# Minibinder edits against a bacterial cupin domain-containing protein

A tryptophan beside a cluster of histidines marks the binding site on this target, a bacterial cupin domain-containing protein. The site also takes in a hydrophobic pocket, an exposed strand edge and several charged residues.

Target sequence: MIDHEENIKSIELRGDSLKNIKKQILIGPKDGFNGYMRMFTIGENGYTPYHTHDWYHVNYVTEGKGILRLGETENKLEKGSIAYVSPGMKHQFINTGKGDLKLLCLVPEKGDSY

Starting binder, 64 residues: SYVVVIDLDKLLKEGYTKEEIVEIYKEQVRQQQQQQGQQSRQDRELEQMTPEEIYRFIKSLKNF

Structure prediction before any mutation:
């Protein structure tokens, strides 16, 4: 399988604990991958929930600038930043720049299964 | 690419059934496909899903 992110629909997420987030599921188990590769696009002033979950995720920042909160520590993000968020680690992604903060997010299958 | 918007919590609060929510989502996808004049690989996969699978997918959208 080969495709392009432009061909993948974006889903605008709604909720009280997040702001200005679109999600694309790029690759998943139907493609033979033991997990999900997702793209998150966090618009200006946007943020993910400050939360925990019982699975890990791996992140790569493709565009923009921001902050990753890991527990009580704030960490700057920029294009090329990498992160591993362990299961149970409280975390939040925050866009602090102009334009979009875009990041890949790889999770095990239980992290996005349906 | 196109953008689909679905607010599951709002629809449930307004009393929509699972079946109605699934149809709302499918209609949004159909409308966006018509505007683009093409169907993506993932849109074709959606057509192979049962209504229950679609509902579980909609619920999973909040997974981060």
């Amino acid at each position: 399988m080969i495709d392009h992110e432009e061909n993948i629909k974006s889903i605008e997420l709604r909720g009280d604990s997040l702001k200005n987030i679109k999600k694309q599921i790029l690759i998943g188990p139907k493609d033979g991958f033991n997990g999900y590769m997702r793209m998150f696009t966090i618009g200006e002033n946007g943020y993910t929930p400050y939360h925990t979950h019982d699975w890990y995720h791996v992140n790569y920042v493709t565009e923009g600038k921001g902050i990753l909160r890991l527990g009580e520590t704030e960490n700057k993000l920029e294009k090329g930043s990498i992160a591993y968020v362990s299961p149970g680690m409280k975390h939040q992604f925050i866009n602090t720049g102009k334009g979009d903060l875009k990041l890949l997010c790889l999770v095990p299958e239980k992290g996005d299964s349906y | 690419s196109y953008v689909v918007v679905i607010d599951l919590d709002k629809l449930l609060k307004e009393g929509y059934t699972k079946e109605e929510i699934v149809e709302i989502y499918k209609e949004q996808v159909r409308q966006q496909q018509q505007q683009q004049g093409q169907q993506s690989r993932q849109d074709r996969e959606l057509e192979q899903m049962t209504p229950e699978e679609i509902y579980r997918f909609i619920k999973s959208l909040k997974n981060f």

All structures and outcomes here are model predictions, and none comes from an experiment. Each design is made from the running best, initially the starting binder. Target residues are marked as such, and all others belong to the binder.

1. This design has alanine in place of Ser40 and of Met49, glutamate in place of Leu61 and lysine in place of Asn63. Ser40 grazes target Asn7, while Met49, Leu61 and Asn63 rest against target Tyr114, Ile11 and Asp112, respectively. With these edits, the binder is predicted to bind far worse, and no reliable complex emerges. Putting a charge against hydrophobic target Ile11 is a plausible cause, though the edits cannot be separated.

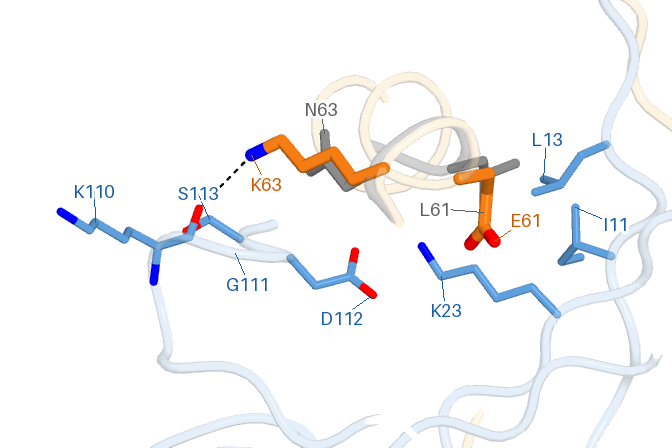
Lysine in place of Asn63 and glutamate in place of Leu61 near target Ile11, Lys23 and Asp112, with old side chains gray, new ones orange and target residues blue. These views use one predicted model apiece and draw its polar contacts as dashes; some don't hold up in repeat predictions, and the text doesn't count them.

2. The edits are threonine in place of Val3, which lies on the binder's strand against target Ser10 and Lys22, and glutamine in place of Met49, a loop residue against target Tyr114. Compared with the running best, the pair produces tighter predicted binding and is carried forward. Thr3 keeps the same neighbors, Gln49 just reaches target Lys30, and Val5 gains contact with target Arg14. Threonine may suit these polar surroundings while keeping valine's strand-friendly branching, but either edit could be responsible.

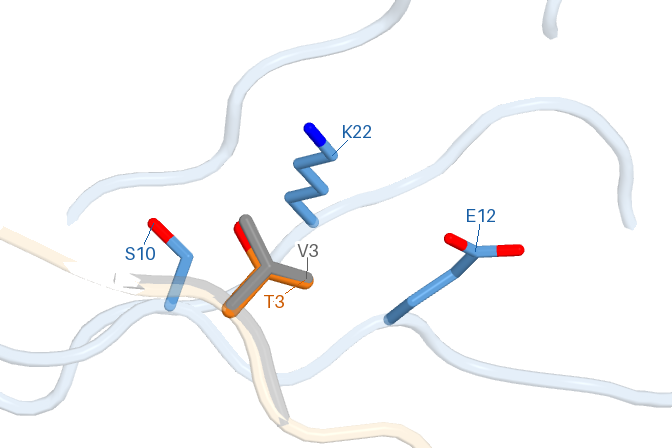
Threonine in place of Val3, with target Ser10, Glu12 and Lys22.

3. This design puts methionine in place of Tyr25, lysine in place of Gln49, alanine in place of Phe57 and aspartate in place of Leu61. Tyr25 and Gln49 only brush the target. On the last helix, Phe57 covers target Ile11, Ile25 and Tyr114, and Leu61 also meets target Ile11. In simulations, the variant binds far less favorably than the running best. Its placement is uncertain, probably because alanine and aspartate cannot cover the hydrophobic patch.

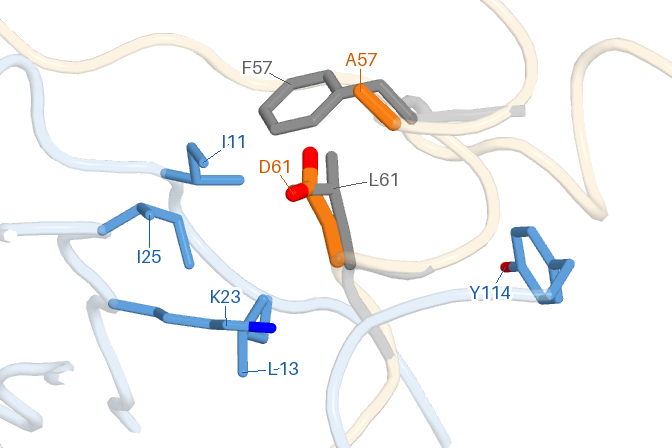
Aspartate in place of Leu61 and alanine in place of Phe57, with target Ile11, Ile25 and Tyr114.

4. Here arginine stands in place of Lys13, which has no stable target partner, and aspartate in place of Ser40, a loop residue grazing target Asn7. The binder is expected to bind about the same, and neither edit is kept. Asp40 meets target Ile8 and forms a salt bridge and a hydrogen bond with target Lys9, while Arg13 skims target Asp16. Ile6 gains backbone bonds to target Glu12 and Arg14. The added contacts do not explain the unchanged outcome.

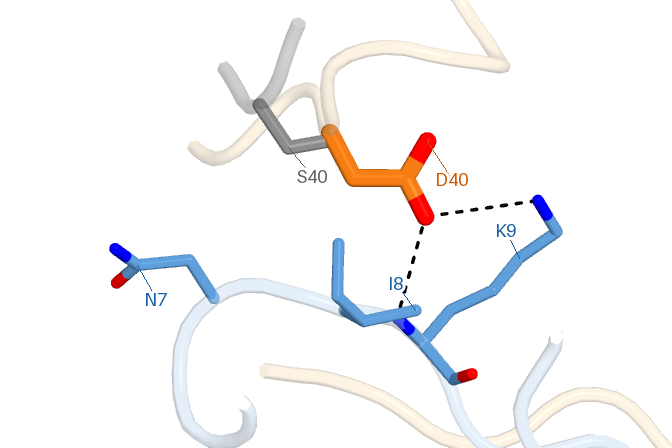
Aspartate in place of Ser40, with target Asn7, Ile8 and Lys9.

5. The edits are proline in place of Thr3, serine in place of Asp7, methionine in place of Tyr25 and threonine in place of Asn63. Thr3 contacts target Ser10 and Lys22, Asp7 target Arg14, and Asn63 target Gly111 and Asp112. Against the running best, the set produces much looser predicted binding, with no dependable bound arrangement. Proline lacks a backbone NH and may distort the strand that pairs with the target, although the other edits could contribute.

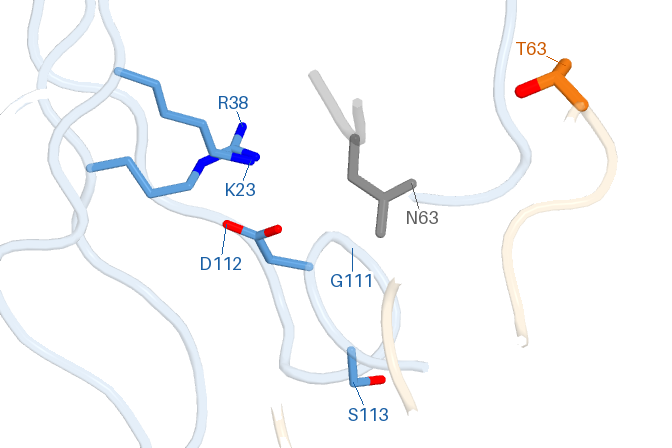
Threonine in place of Asn63, laid onto the earlier design's pose, with target Lys23, Arg38 and Asp112.

6. This design has glutamine in place of Tyr2, serine in place of Val4, tyrosine in place of Leu61 and threonine in place of Phe64. Tyr2 and Val4 pair with the target's strand, and Leu61 touches target Ile11. The terminal Phe64 fills a pocket that includes target Leu13, Leu18, Ile21 and Phe40. The modelled variant binds far less favorably and cannot be placed reliably. Small, polar threonine probably leaves the pocket unfilled, among other possible causes.

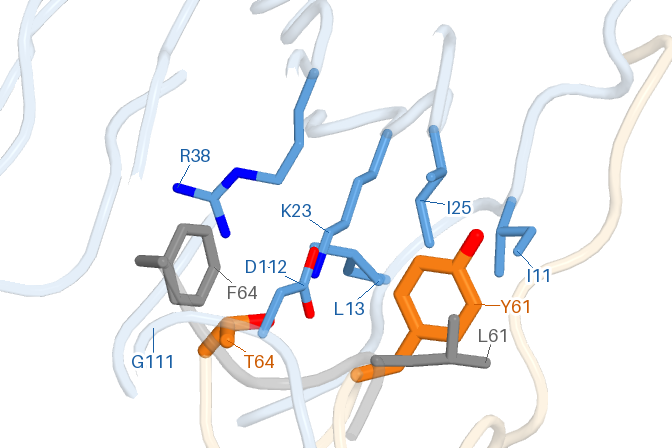
Threonine in place of Phe64 and tyrosine in place of Leu61, laid onto the earlier design's pose, with target Ile11, Leu13 and Lys23.

7. The helices receive tyrosine in place of Asp43, glutamine in place of Glu45, lysine in place of Arg56 and arginine in place of Lys62. Asp43 forms a salt bridge with target Lys9, Glu45 sits near the like charge of target Asp31, and Arg56 leans on target Tyr114. With these edits, the binder is predicted to bind far worse. Gln45 hydrogen-bonds to target Asp31, but Tyr43 and Arg62 find no lasting partner and Lys56 hardly reaches target Tyr114. Losing the salt bridge may outweigh the relief of repulsion.

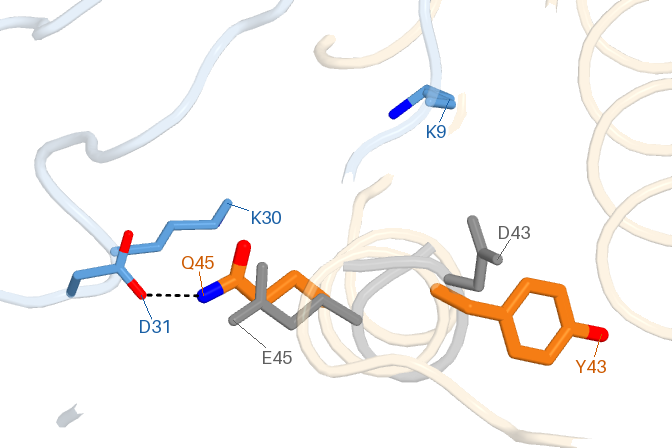
Glutamine in place of Glu45 and tyrosine in place of Asp43, with target Lys9, Lys30 and Asp31.

8. The edits are threonine in place of Val5, arginine in place of Lys13, glutamine in place of Glu20 and methionine in place of Lys62. Of the old residues, only Val5 has steady contacts, with target Glu12 and Arg14. Compared with the running best, the set produces tighter predicted binding, and all four edits are kept. Thr5 adds a hydrogen bond to target Glu12, Met62 settles against target Leu18, Arg13 brushes target Asp16, and Gln20 has no steady partner. The new hydroxyl and the hydrophobic contact both plausibly help, but neither is tested alone.

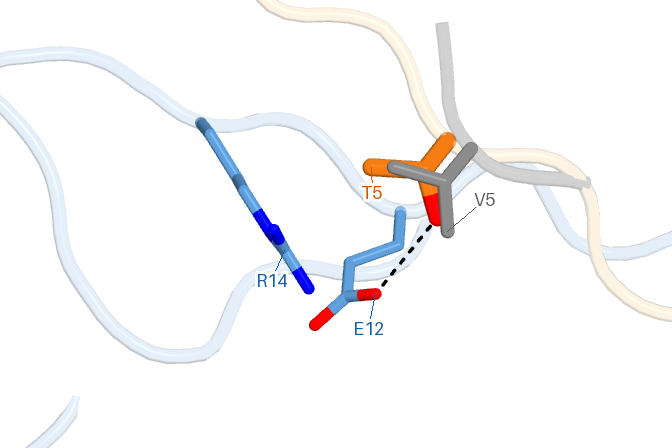
Threonine in place of Val5, with target Glu12 and Arg14.

9. This design puts alanine in place of Ile6, methionine in place of Arg41, asparagine in place of Gln49 and histidine in place of Phe57. Ile6 and Phe57 both cover target Ile11, Gln49 meets target Lys30, and Arg41 forms salt bridges with target Asp3 and Asp31. In simulations, the variant binds far less favorably and has no well-defined position. Lost charge pairing and thinner hydrophobic cover are both likely costs.

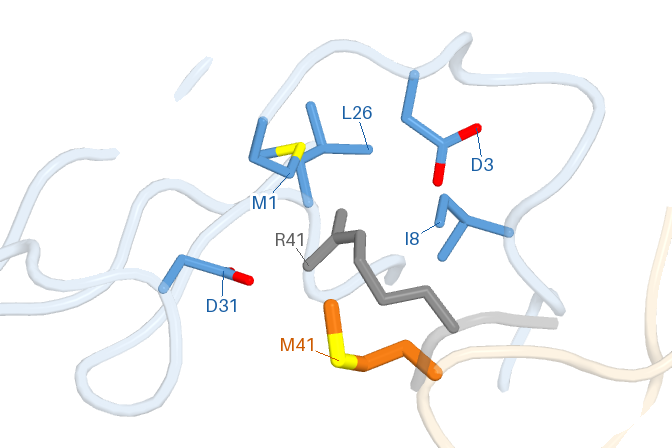
Methionine in place of Arg41, laid onto the earlier design's pose, with target Asp3, Leu26 and Asp31.

10. Here the binder has tryptophan in place of Asp7, phenylalanine in place of Tyr25, histidine in place of Gln36 and aspartate in place of Ser40. Asp7, just past the strand, contacts target Arg14, while the others touch the target lightly at most. The binder is expected to bind better and becomes the running best. Trp7 lies across target Arg14 and Gly15, Asp40 again pairs with target Lys9, and Arg13 now forms a salt bridge with target Asp16. Phe25 and His36 make no stable contact. Since Asp40 with Arg13 makes little difference in design 4, the broad ring against arginine is an attractive but unproven explanation.

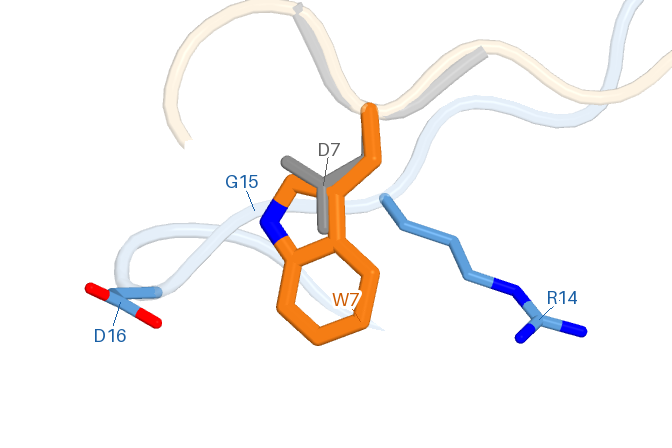
Tryptophan in place of Asp7, with target Arg14, Gly15 and Asp16.

11. The edits are asparagine in place of Val4, glutamine in place of Asp40, tryptophan in place of Glu45 and phenylalanine in place of Leu61. Val4 and Leu61 contact target Ile11, Asp40 pairs with target Lys9, and Glu45 rests on target Lys30. Relative to the running best, the set produces much looser predicted binding and no trustworthy complex. Asparagine is a poor strand former, glutamine gives up the charge, and phenylalanine may crowd its neighbors, so any could matter.

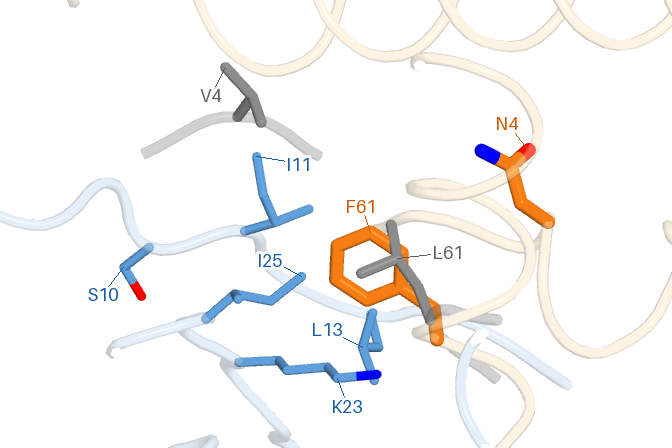
Phenylalanine in place of Leu61 and asparagine in place of Val4, with target Ser10, Ile11 and Leu13.

12. This design has isoleucine in place of Arg41, asparagine in place of Arg56, valine in place of Lys59 and tryptophan in place of Phe64. Arg41 bridges target Asp3 and Asp31, Arg56 and Lys59 lie by target Tyr114, and Phe64 occupies the pocket. In the modelled complex, the variant binds far less favorably. Ile41 disengages, and Val59 loses a backbone hydrogen bond to target Tyr114. Trp64 stays in the pocket, but both it and Met62 lose target Leu18. The missing salt bridges and a poorer pocket fit may both contribute.

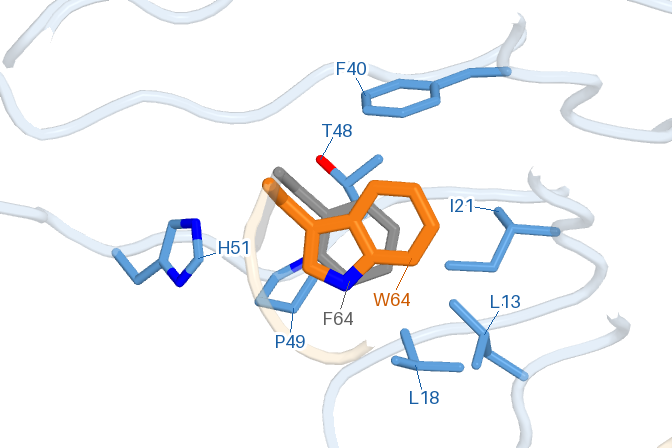
Tryptophan in place of Phe64, with target Leu13, Leu18, Phe40 and His51.

13. The edits are histidine in place of Asp40, glutamate in place of Arg41 and of Asp43, and phenylalanine in place of Leu61. Both aspartates pair with target Lys9, Arg41 pairs with target Asp3 and Asp31, and Leu61 contacts target Ile11 and Leu13. With these edits, the binder is predicted to bind far worse, and its contacts cannot be assigned. Glu41 would face acidic partners, so repulsion is a likely part of the cause.

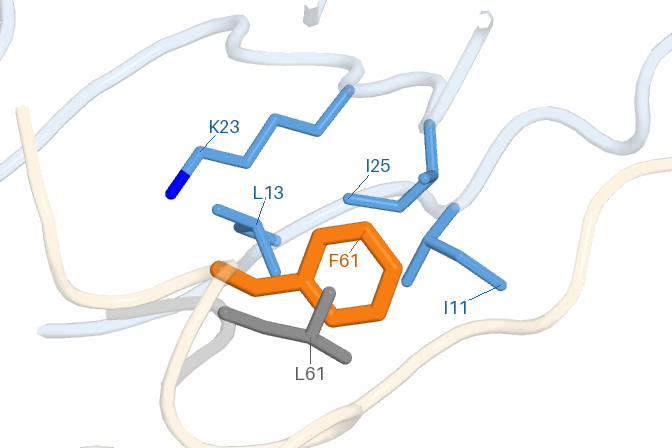
Phenylalanine in place of Leu61, with target Ile11, Leu13 and Ile25.

14. This design puts asparagine in place of Tyr2, glutamine in place of Thr5 and of Asn63, and tryptophan in place of Arg41. Tyr2 lies along target Lys9, Thr5 hydrogen-bonds to target Glu12, Asn63 bonds to target Gly111 and Tyr114, and Arg41 holds its salt bridges. Compared with the running best, computed binding is much looser, with no settled arrangement. Tryptophan cannot replace arginine's charge, and the longer glutamines may overshoot their partners.

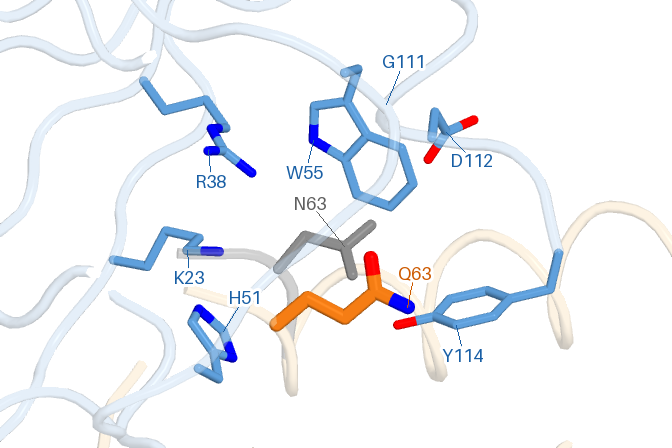
Glutamine in place of Asn63, laid onto the earlier design's pose, with target Trp55, Gly111 and Tyr114.

15. The edits are histidine in place of Tyr2, phenylalanine in place of Thr3, asparagine in place of Thr5 and leucine in place of Gln42. The first three positions run along target Lys9, Ser10 and Glu12, and Gln42 hydrogen-bonds to the backbone of target Ile25. In simulations, the variant binds far less favorably, and its position is unresolved. Strand pairing may suffer, and leucine cannot make glutamine's side-chain hydrogen bond.

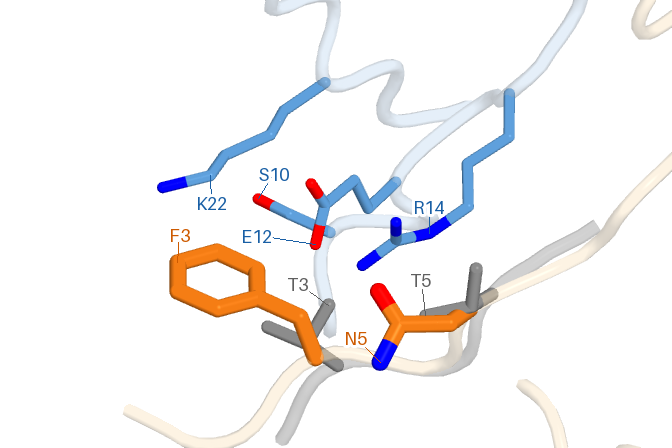
Asparagine in place of Thr5 and phenylalanine in place of Thr3, with target Ser10, Glu12, Arg14 and Lys22.

16. This design has glutamine in place of Tyr2, histidine in place of Arg41, asparagine in place of Ser60 and leucine in place of Phe64. Tyr2 pairs with the backbone of target Ser10, Arg41 bridges target Asp3 and Asp31, Ser60 touches target Asp112, and Phe64 fills the pocket. The binder is expected to bind far worse. Leu64 reaches only target Phe40 and Pro49, His41 has no steady partner, and Gln2 loses the backbone pairing. New backbone bonds from Asn60 to target Lys23 and from Leu8 to target Arg14 apparently do not compensate.

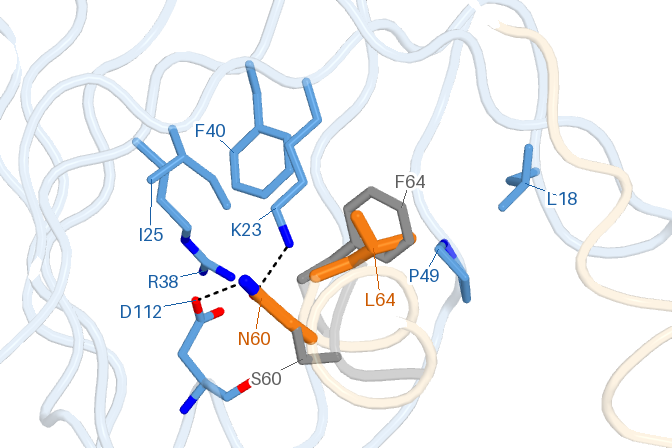
Leucine in place of Phe64 and asparagine in place of Ser60, with target Lys23, Phe40, Pro49 and Asp112.

The overall best is design 10, which includes the edits of designs 2 and 8. It is predicted to bind far better than the starting binder, and its interface is modelled with confidence.

Final sequence: SYTVTIWLDKLLREGYTKEQIVEIFKEQVRQQQQQHGQQDRQDRELEQQTPEEIYRFIKSLMNF

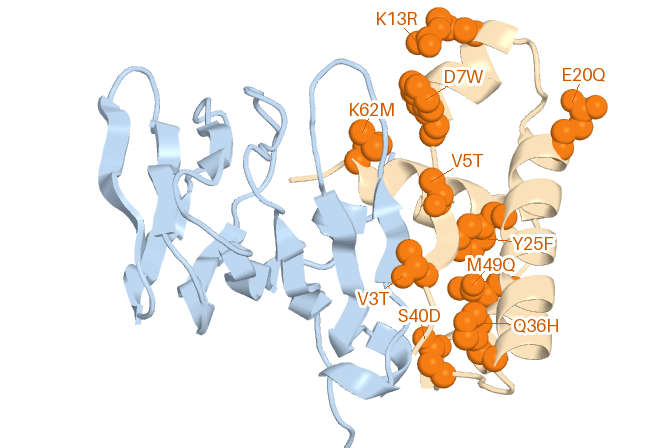
The whole final complex, with the target pale blue, the binder pale orange and side chains that differ from the start as orange spheres.

Every design combines edits, so preferences at single positions are inferences. The predictions favor a binder strand paired with the target's backbone from Ser10 to Arg14. Its side chains are beta-branched, with hydrophobic Val4 and Ile6 toward target Ile11 and threonines at positions 3 and 5 toward polar neighbors. Trp7 follows, lying over target Arg14.

At the binder's other end, the predictions favor phenylalanine at position 64 in the pocket, its backbone bonded to the target's histidines, and asparagine at position 63 beside target Trp55. Hydrophobic Phe57, Leu61 and Met62 together cover target Ile11, Leu13, Leu18 and Ile25. Elsewhere the favored charges are complementary: Arg41 with target Asp3 and Asp31, Asp40 and Asp43 with target Lys9, and Arg13 with target Asp16.

The predictions disfavor designs that put proline or asparagine in the strand, give up Arg41 or Asp43, shrink Phe57, make position 61 charged or aromatic, or replace Asn63 or Phe64.